Designing a minibinder for a Flavobacteriaceae DUF4136 protein

The target is a DUF4136 domain-containing protein from Flavobacteriaceae.

Target sequence: MKFIPFLLFFLILTSCNAPQAVYDYDQQINFSQYQTFDIYPDLRTGLSQLDEERLIKSARHQLQNKSLSHSTNPDLYLNIYSEEYRQQSDSRLGIGVGGGSRNVGVGVSGGIPLGGPETYLRLTFDLIDAKTDALVWQAVVESSFDLNASPTERQKRFDQIVQKALAGYPPKR

Starting binder: SFEKLLKEFKKEAKKAKTYEEVEELYKAVKKQSRKQEDIFREAYRRNGGRLKAKEVRKAYKQYRKLRKVLLKLYRRLREMQ

Predicted complex (target, then binder):
Amino acid sequence: MKFIPFLLFFLILTSCNAPQAVYDYDQQINFSQYQTFDIYPDLRTGLSQLDEERLIKSARHQLQNKSLSHSTNPDLYLNIYSEEYRQQSDSRLGIGVGGGSRNVGVGVSGGIPLGGPETYLRLTFDLIDAKTDALVWQAVVESSFDLNASPTERQKRFDQIVQKALAGYPPKR
Amino acid sequence: SFEKLLKEFKKEAKKAKTYEEVEELYKAVKKQSRKQEDIFREAYRRNGGRLKAKEVRKAYKQYRKLRKVLLKLYRRLREMQ
Repeated sequence: MKFIPFLLFFLILTSCNAPQAVYDYDQQINFSQYQTFDIYPDLRTGLSQLDEERLIKSARHQLQNKSLSHSTNPDLYLNIYSEEYRQQSDSRLGIGVGGGSRNVGVGVSGGIPLGGPETYLRLTFDLIDAKTDALVWQAVVESSFDLNASPTERQKRFDQIVQKALAGYPPKR
Repeated sequence: SFEKLLKEFKKEAKKAKTYEEVEELYKAVKKQSRKQEDIFREAYRRNGGRLKAKEVRKAYKQYRKLRKVLLKLYRRLREMQ
């Protein structure tokens, strides 16, 4: 019984760090018609050149796991654009509020925050019908992002962001 | 105005016949598309990342109209090679 509260506490912490996604799509589209993709020509995400390449590499790899193959004459184009913003971290262990809890020093919005502003990325993933130029599917993913992360950690984070985005494709019935 | 500029680009796209003419127009539309993308990005940031805000929807629609012209020119250039 003493370990159940500790396990529940640990599970709450892990959920606060996950990327968050919102999806939208054209409800009149049969997505099974799409078999091929390419990256939107002259794509500009707003990230550094190296981070943009990490993101695109991840997106290409993971789209192929969605029964889409790469083609230079595709059914779908993927466009991605990003926004970087800063806000005070709400992941002060993500569990406590107010002065009366066991997490007083970490969960207080009126107290001193645990560290400085965190960087967040908001990435928008657009799938565009190559014939009609219609936006048929969109995911908006928001994620914390460590500006000081190593190349390997950066790649892992982009893999998580892309995985979260593509979890909504194809849209469920 | 944006609509005047878009109309002119569409007219020039119909006139362009050679690879060089299409390529020159592609570069011009690309430059304008990047400017319109920056307008959209600024509107998006200014409105707290809300895609449904009026300012953001307008800027996004204009950006998409330019990207549509750019994509057609891109495909033409590929087909001429």

All the structures and binding effects described here come from computational prediction, not from laboratory measurement.

What happens when the binder's Phe40, in its second helix, changes to Tyr? The result is a predicted loss. Phe40 rests against Tyr81 on a target strand, and with Tyr the model cannot place the binder reliably. The added hydroxyl may be hard to accommodate in this arrangement. The starting design remains the current lead.

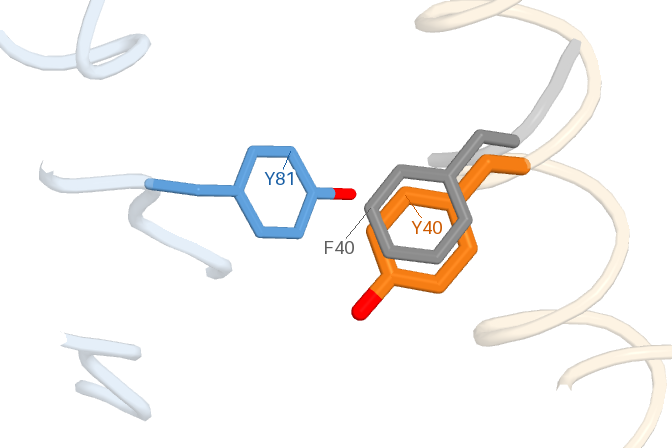
Binder Phe40 to Tyr beside target Tyr81, with the old side chain in gray, the new one in orange and target residues in blue. The close-ups each come from a single predicted structure, whose polar contacts are dashed; the text follows the consensus of the predictions, so the two can differ.

How does Arg45 to His, further along the same helix, fare? This design is predicted to bind more weakly. Arg45 only grazes the target's Glu83, yet the His version has no dependable binding position. Losing a positive charge near an acid could matter, though so light a contact explains little. Arg45 stays.

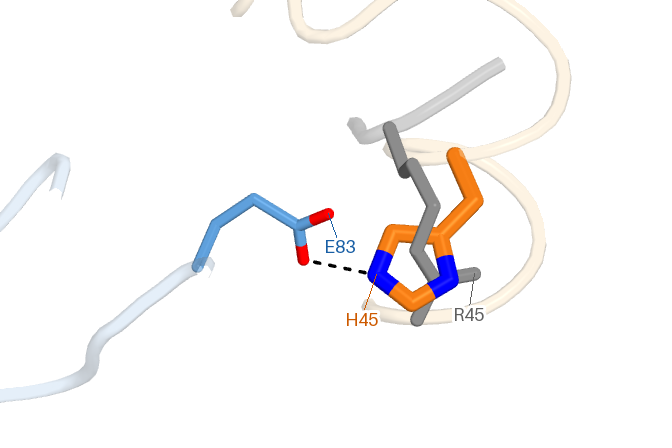
Binder Arg45 to His near target Glu83.

What about Arg41 to Gln, also in the second helix? The change is expected to reduce affinity and is dropped. Arg41 lies against the target's Tyr81 and hydrogen bonds to the backbone of target Arg44, Thr45 and Ser82. Gln, shorter and uncharged, probably cannot span that network, and the modelled complex becomes uncertain.

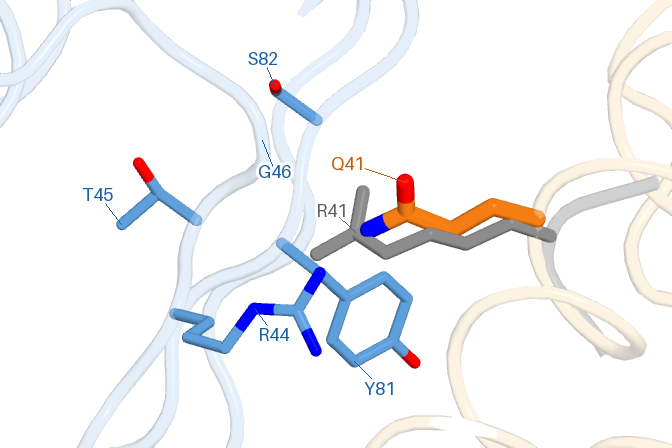
Binder Arg41 to Gln with target Arg44, Thr45, Tyr81 and Ser82.

In the binder's third helix, what does Arg67 to Thr do? It brings a predicted loss, so Arg stays. Arg67 leans on Tyr40 in a target loop and hydrogen bonds to the backbone of the neighbouring Pro41. No convincing complex emerges with Thr, whose short, branched side chain likely falls short of that loop.

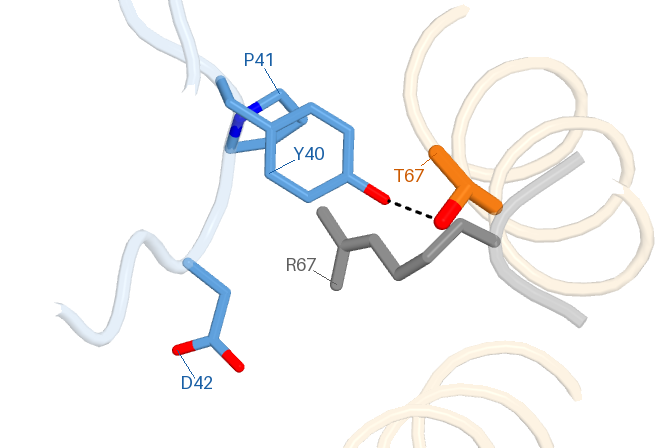
Binder Arg67 to Thr with target Tyr40, Pro41 and Asp42.

How does the design respond to Tyr63 to Trp, a turn earlier in that helix? Predicted binding is about the same. Tyr63 hydrogen bonds to the target's Asn79, whereas Trp presses against target Tyr81. The new ring contact may offset the lost bond, and the current lead is unchanged.

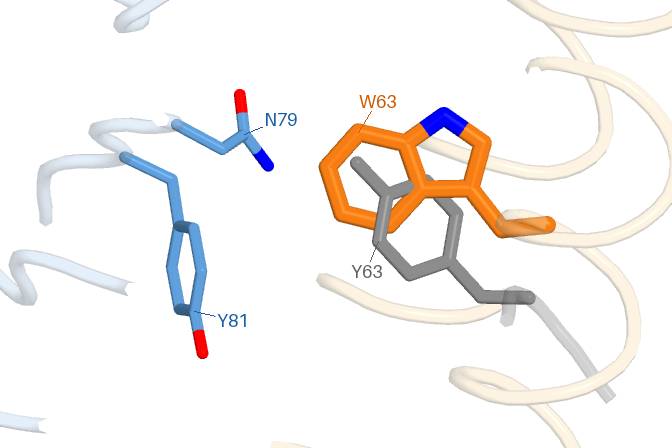
Binder Tyr63 to Trp with target Asn79 and Tyr81.

What if Arg67 changes to Ile? Weaker binding is predicted, and the change is set aside. The model can no longer settle the binder against the target. Ile is more hydrophobic than Thr but similarly branched, and it seems unable to replace Arg's reach to target Tyr40 and Pro41.

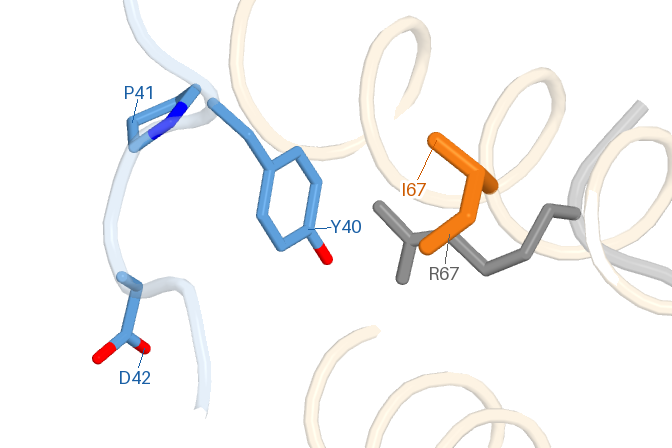
Binder Arg67 to Ile with target Tyr40, Pro41 and Asp42.

What comes of Lys30 to Arg, in the second helix? This is a predicted gain, and the design becomes the current lead. Lys30 touches the target's Asp42 and forms a salt bridge with it. Arg30 keeps the contact without the bridge, while binder Arg67 now pairs with Asp42. The benefit may come from this reshuffling of positive charges around the acidic loop residue.

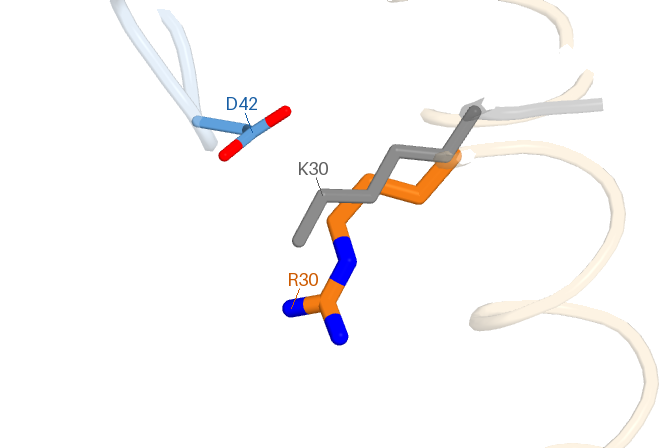
Binder Lys30 to Arg beside target Asp42.

With Arg30 in place, what does Leu51 to Met do in the loop between the second and third helices? It is expected to reduce affinity. Leu51 sits against the target's Tyr81, but Met only brushes target Gln138. In this arrangement, the more flexible chain appears to give up useful packing for little return. The current lead keeps Leu.

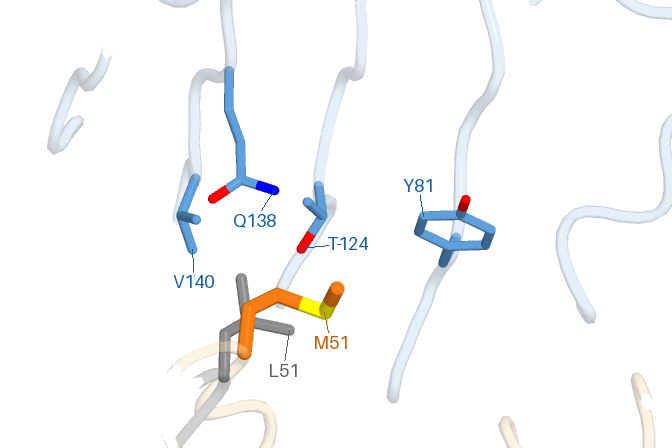
Binder Leu51 to Met with target Tyr81, Thr124, Gln138 and Val140.

How does Tyr44 to His, in the second helix, turn out? The design is predicted to bind more tightly and takes over as the current lead. Binder Tyr44 had been lying against target Tyr81 and hydrogen bonding to target Thr124, while His makes only glancing contact with target Gln138.

The whole binder shifts, however. Its Glu37 gains a hydrogen bond to target Asn79, and its Arg41 trades backbone bonds to target Thr45 and Ser82 for packing on Tyr81 and a salt bridge with Asp126. Binder Phe40 leaves Tyr81. The smaller ring probably helps by allowing this new seating.

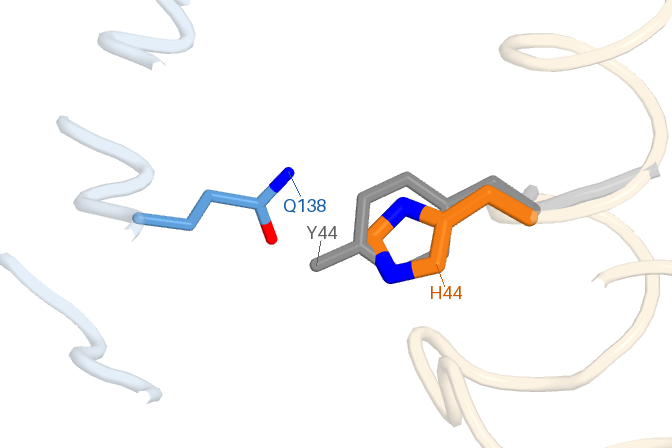
Binder Tyr44 to His near target Gln138, with the old binder superimposed on the new pose.

What is the effect of Arg67 to Leu from here? A large predicted loss follows, and Arg is retained. Arg67 now stretches across the target's Tyr40 and Ile128 and hydrogen bonds to the backbone of target Asp133. With Leu, the binder's placement is unreliable. As with Thr and Ile, a shorter, branched chain seems a poor match for this site.

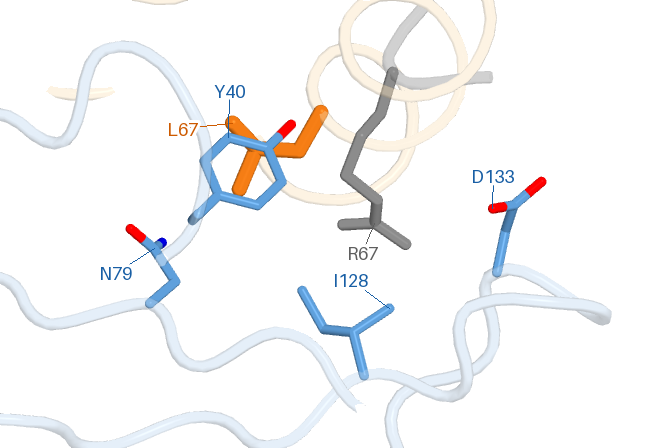
Binder Arg67 to Leu with target Tyr40, Asn79, Ile128 and Asp133.

What about Tyr74 to Glu, further along the third helix? The model predicts weaker binding, so Tyr stays. Its ring lies against the target's Pro41, a favourable kind of pairing, and Glu scarcely reaches the proline. New polar contacts appear, including a salt bridge from binder Lys68 to target Asp133, but binder Arg64 and Arg67 lose packing on target Ala134 and Ile128, respectively. The new bonds apparently do not cover the cost.

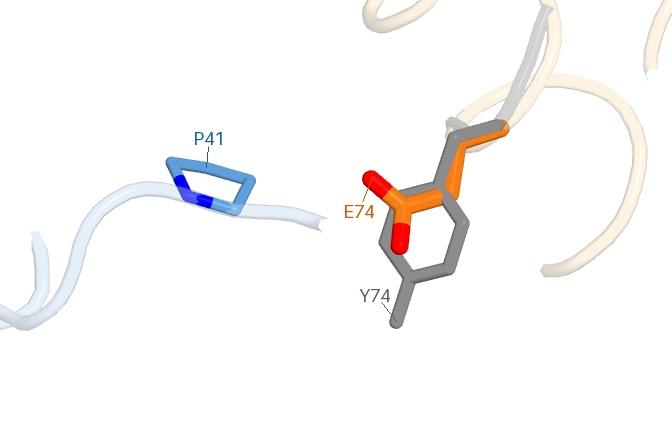
Binder Tyr74 to Glu beside target Pro41, with the old binder superimposed on the new pose.

What happens when Arg30 to Lys is combined with Arg41 to Phe? The pair is expected to reduce affinity sharply and is not kept. Arg30 touches the target's Asp42, while Arg41 rests on target Tyr81 and pairs with target Asp126. Phe cannot form that salt bridge, and Lys undoes an earlier predicted gain. No trustworthy complex results, and either change could be responsible.

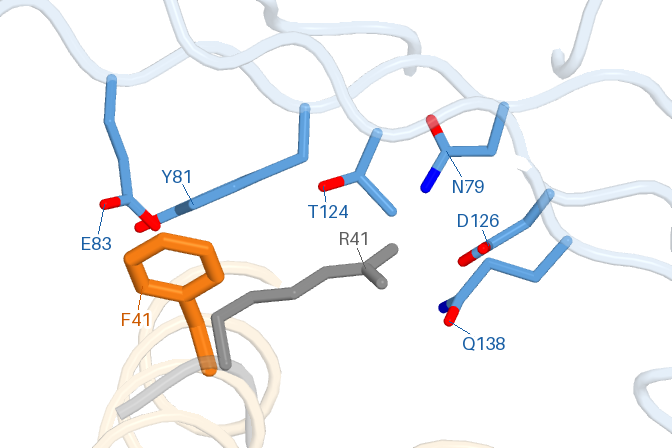
Binder Arg41 to Phe with target residues including Tyr81 and Asp126, the variant superimposed on the earlier design's pose.

How do Arg34 to Gln and Arg64 to Leu fare together? This design is predicted to bind much more weakly, leaving the current lead in place. In the second helix, Arg34 forms a salt bridge with target Asp42 and lies against target Arg44 despite their like charges. In the third, Arg64 hydrogen bonds to the backbone of target Thr132 and Asp133 and touches Ala134. Gln lacks the charge and Leu the hydrogen bond donors. The model finds no clear binding position, but the effects of the changes cannot be separated.

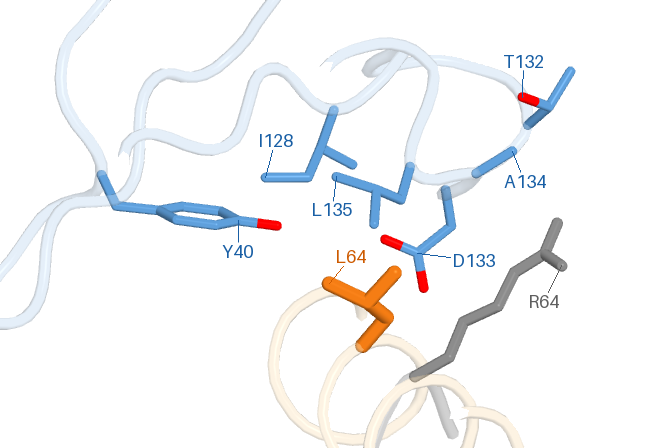
Binder Arg64 to Leu with target residues including Thr132, Asp133 and Ala134.

What does Arg30 to Tyr do? It gives a large predicted loss and is discarded. Arg30 sits against the target's Asp42, and with Tyr the complex is poorly defined. Since Lys and Arg both support a modelled interface here, this position likely favours a flexible, positive side chain over a neutral ring.

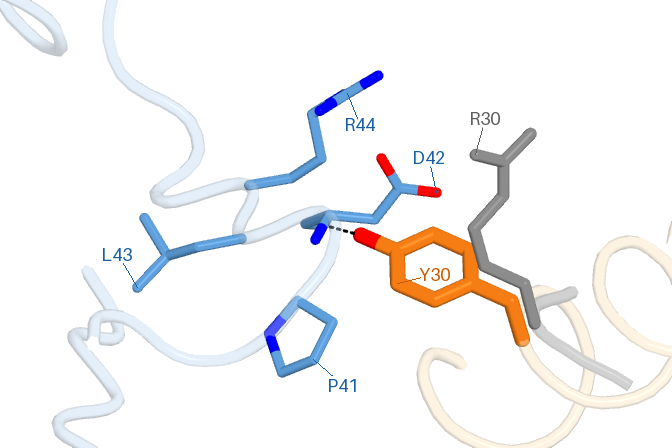
Binder Arg30 to Tyr with target Pro41, Asp42, Leu43 and Arg44.

How does Phe40 to Tyr behave in the current lead, which carries Arg30 and His44? This time it is expected to enhance affinity greatly, and the design becomes the current lead. Phe40 has no consistent target partner here, whereas Tyr hydrogen bonds to Gln138 on a target strand. Binder His44 gains a hydrogen bond to target Tyr81, and binder Arg41 bonds to the backbone of target Arg44.

Some contacts go, including Arg41's salt bridge with target Asp126 and the hydrogen bonds from binder Tyr60 and Tyr63 to target Asp133 and Asn79. The same change was a predicted loss in the starting design, so the binder's shift has probably brought a partner within reach of the hydroxyl.

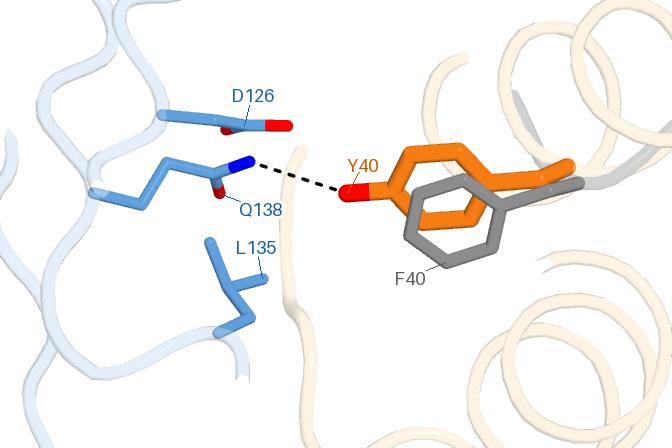
Binder Phe40 to Tyr with target Asp126, Leu135 and Gln138.

What follows from Lys72 to Ser, in the third helix? Predicted affinity is essentially unchanged. Neither side chain makes lasting contact with the target, which likely explains the indifference. The current lead keeps Lys.

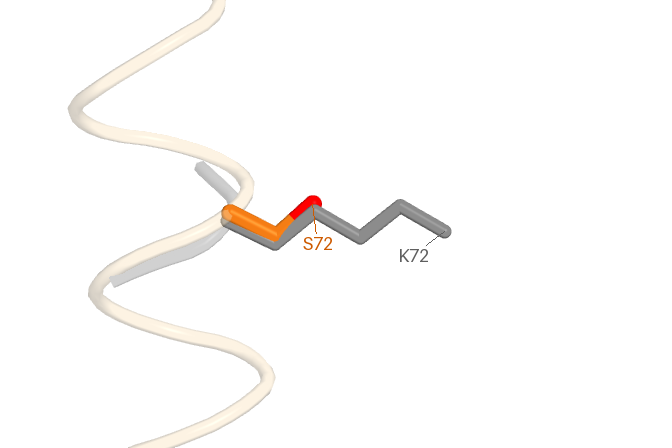
Binder Lys72 to Ser, with no target residue close enough to be drawn.

What happens when Leu51 to Met is paired with Arg67 to Met? Together they bring a predicted gain, and both are carried forward. Met51 keeps Leu's packing on target Leu135 and Gln138 but leaves target Asp24. Met67 preserves Arg's contact with target Tyr40 and Ile128, and rests against Asp133 instead of bonding to its backbone. Elsewhere, binder Tyr40 gains a hydrogen bond to target Asp126, and binder Tyr60 bonds to the Asp133 backbone as binder Arg64 lets go of it.

Being long and unbranched, Met may follow Arg's path in a way that Thr, Ile and Leu cannot. Neither change can take the credit, though, because Met67 is never tested alone and Met51 alone was a predicted loss in a different arrangement.

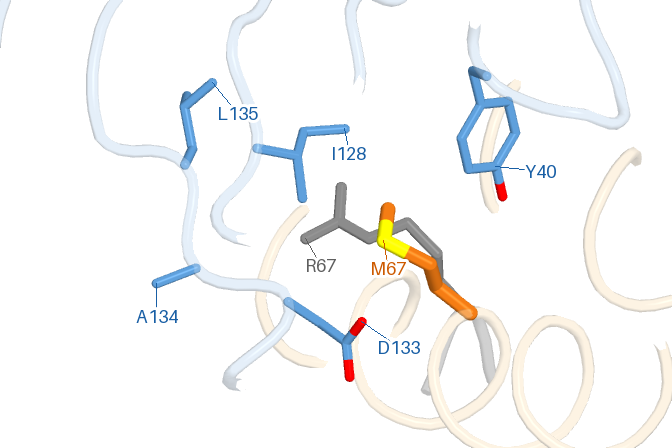
Binder Arg67 to Met with target Tyr40, Ile128, Asp133, Ala134 and Leu135.

This design is the best overall. It carries Lys30 to Arg, Phe40 to Tyr, Tyr44 to His, Leu51 to Met and Arg67 to Met, and is predicted to bind far more tightly than the start, with a confidently modelled interface.

Final binder: SFEKLLKEFKKEAKKAKTYEEVEELYKAVRKQSRKQEDIYREAHRRNGGRMKAKEVRKAYKQYRKLMKVLLKLYRRLREMQ

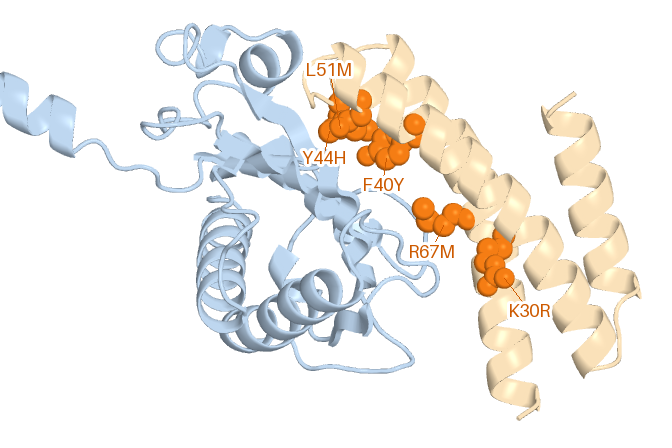
The whole final complex, with the target in pale blue, the binder in pale orange and side chains that differ from the start as orange spheres.

So what does this target want from a binder? Along the binder's second helix, the predictions favour long, positive side chains: Arg30 and Arg34 at target Asp42, Arg41 across target Tyr81 and the Arg44 backbone, and Arg45 at target Glu83. Binder Glu37 and Asp38 supply the opposite charge for target Arg44. Facing the strands, the predictions favour the compact His44 beside target Gln138 and, once His44 is present, a Tyr at binder position 40 that bonds to target Asp126 and Gln138.

The binder's loop and third helix provide nonpolar packing, with Met51 on target Leu135, a long, unbranched side chain at position 67 across target Tyr40 and Ile128, Leu71 on target Pro41 and Tyr77, and Tyr74 on Pro41. Binder Tyr60, Arg64 and Arg78 add hydrogen bonds to the backbone of target loops. The predictions argue against short or branched residues at binder position 67, Tyr at 30, Glu at 74 and removing the arginines at 41 or 45. They also suggest retesting a change after the binder shifts, since the same side chain can then meet different partners.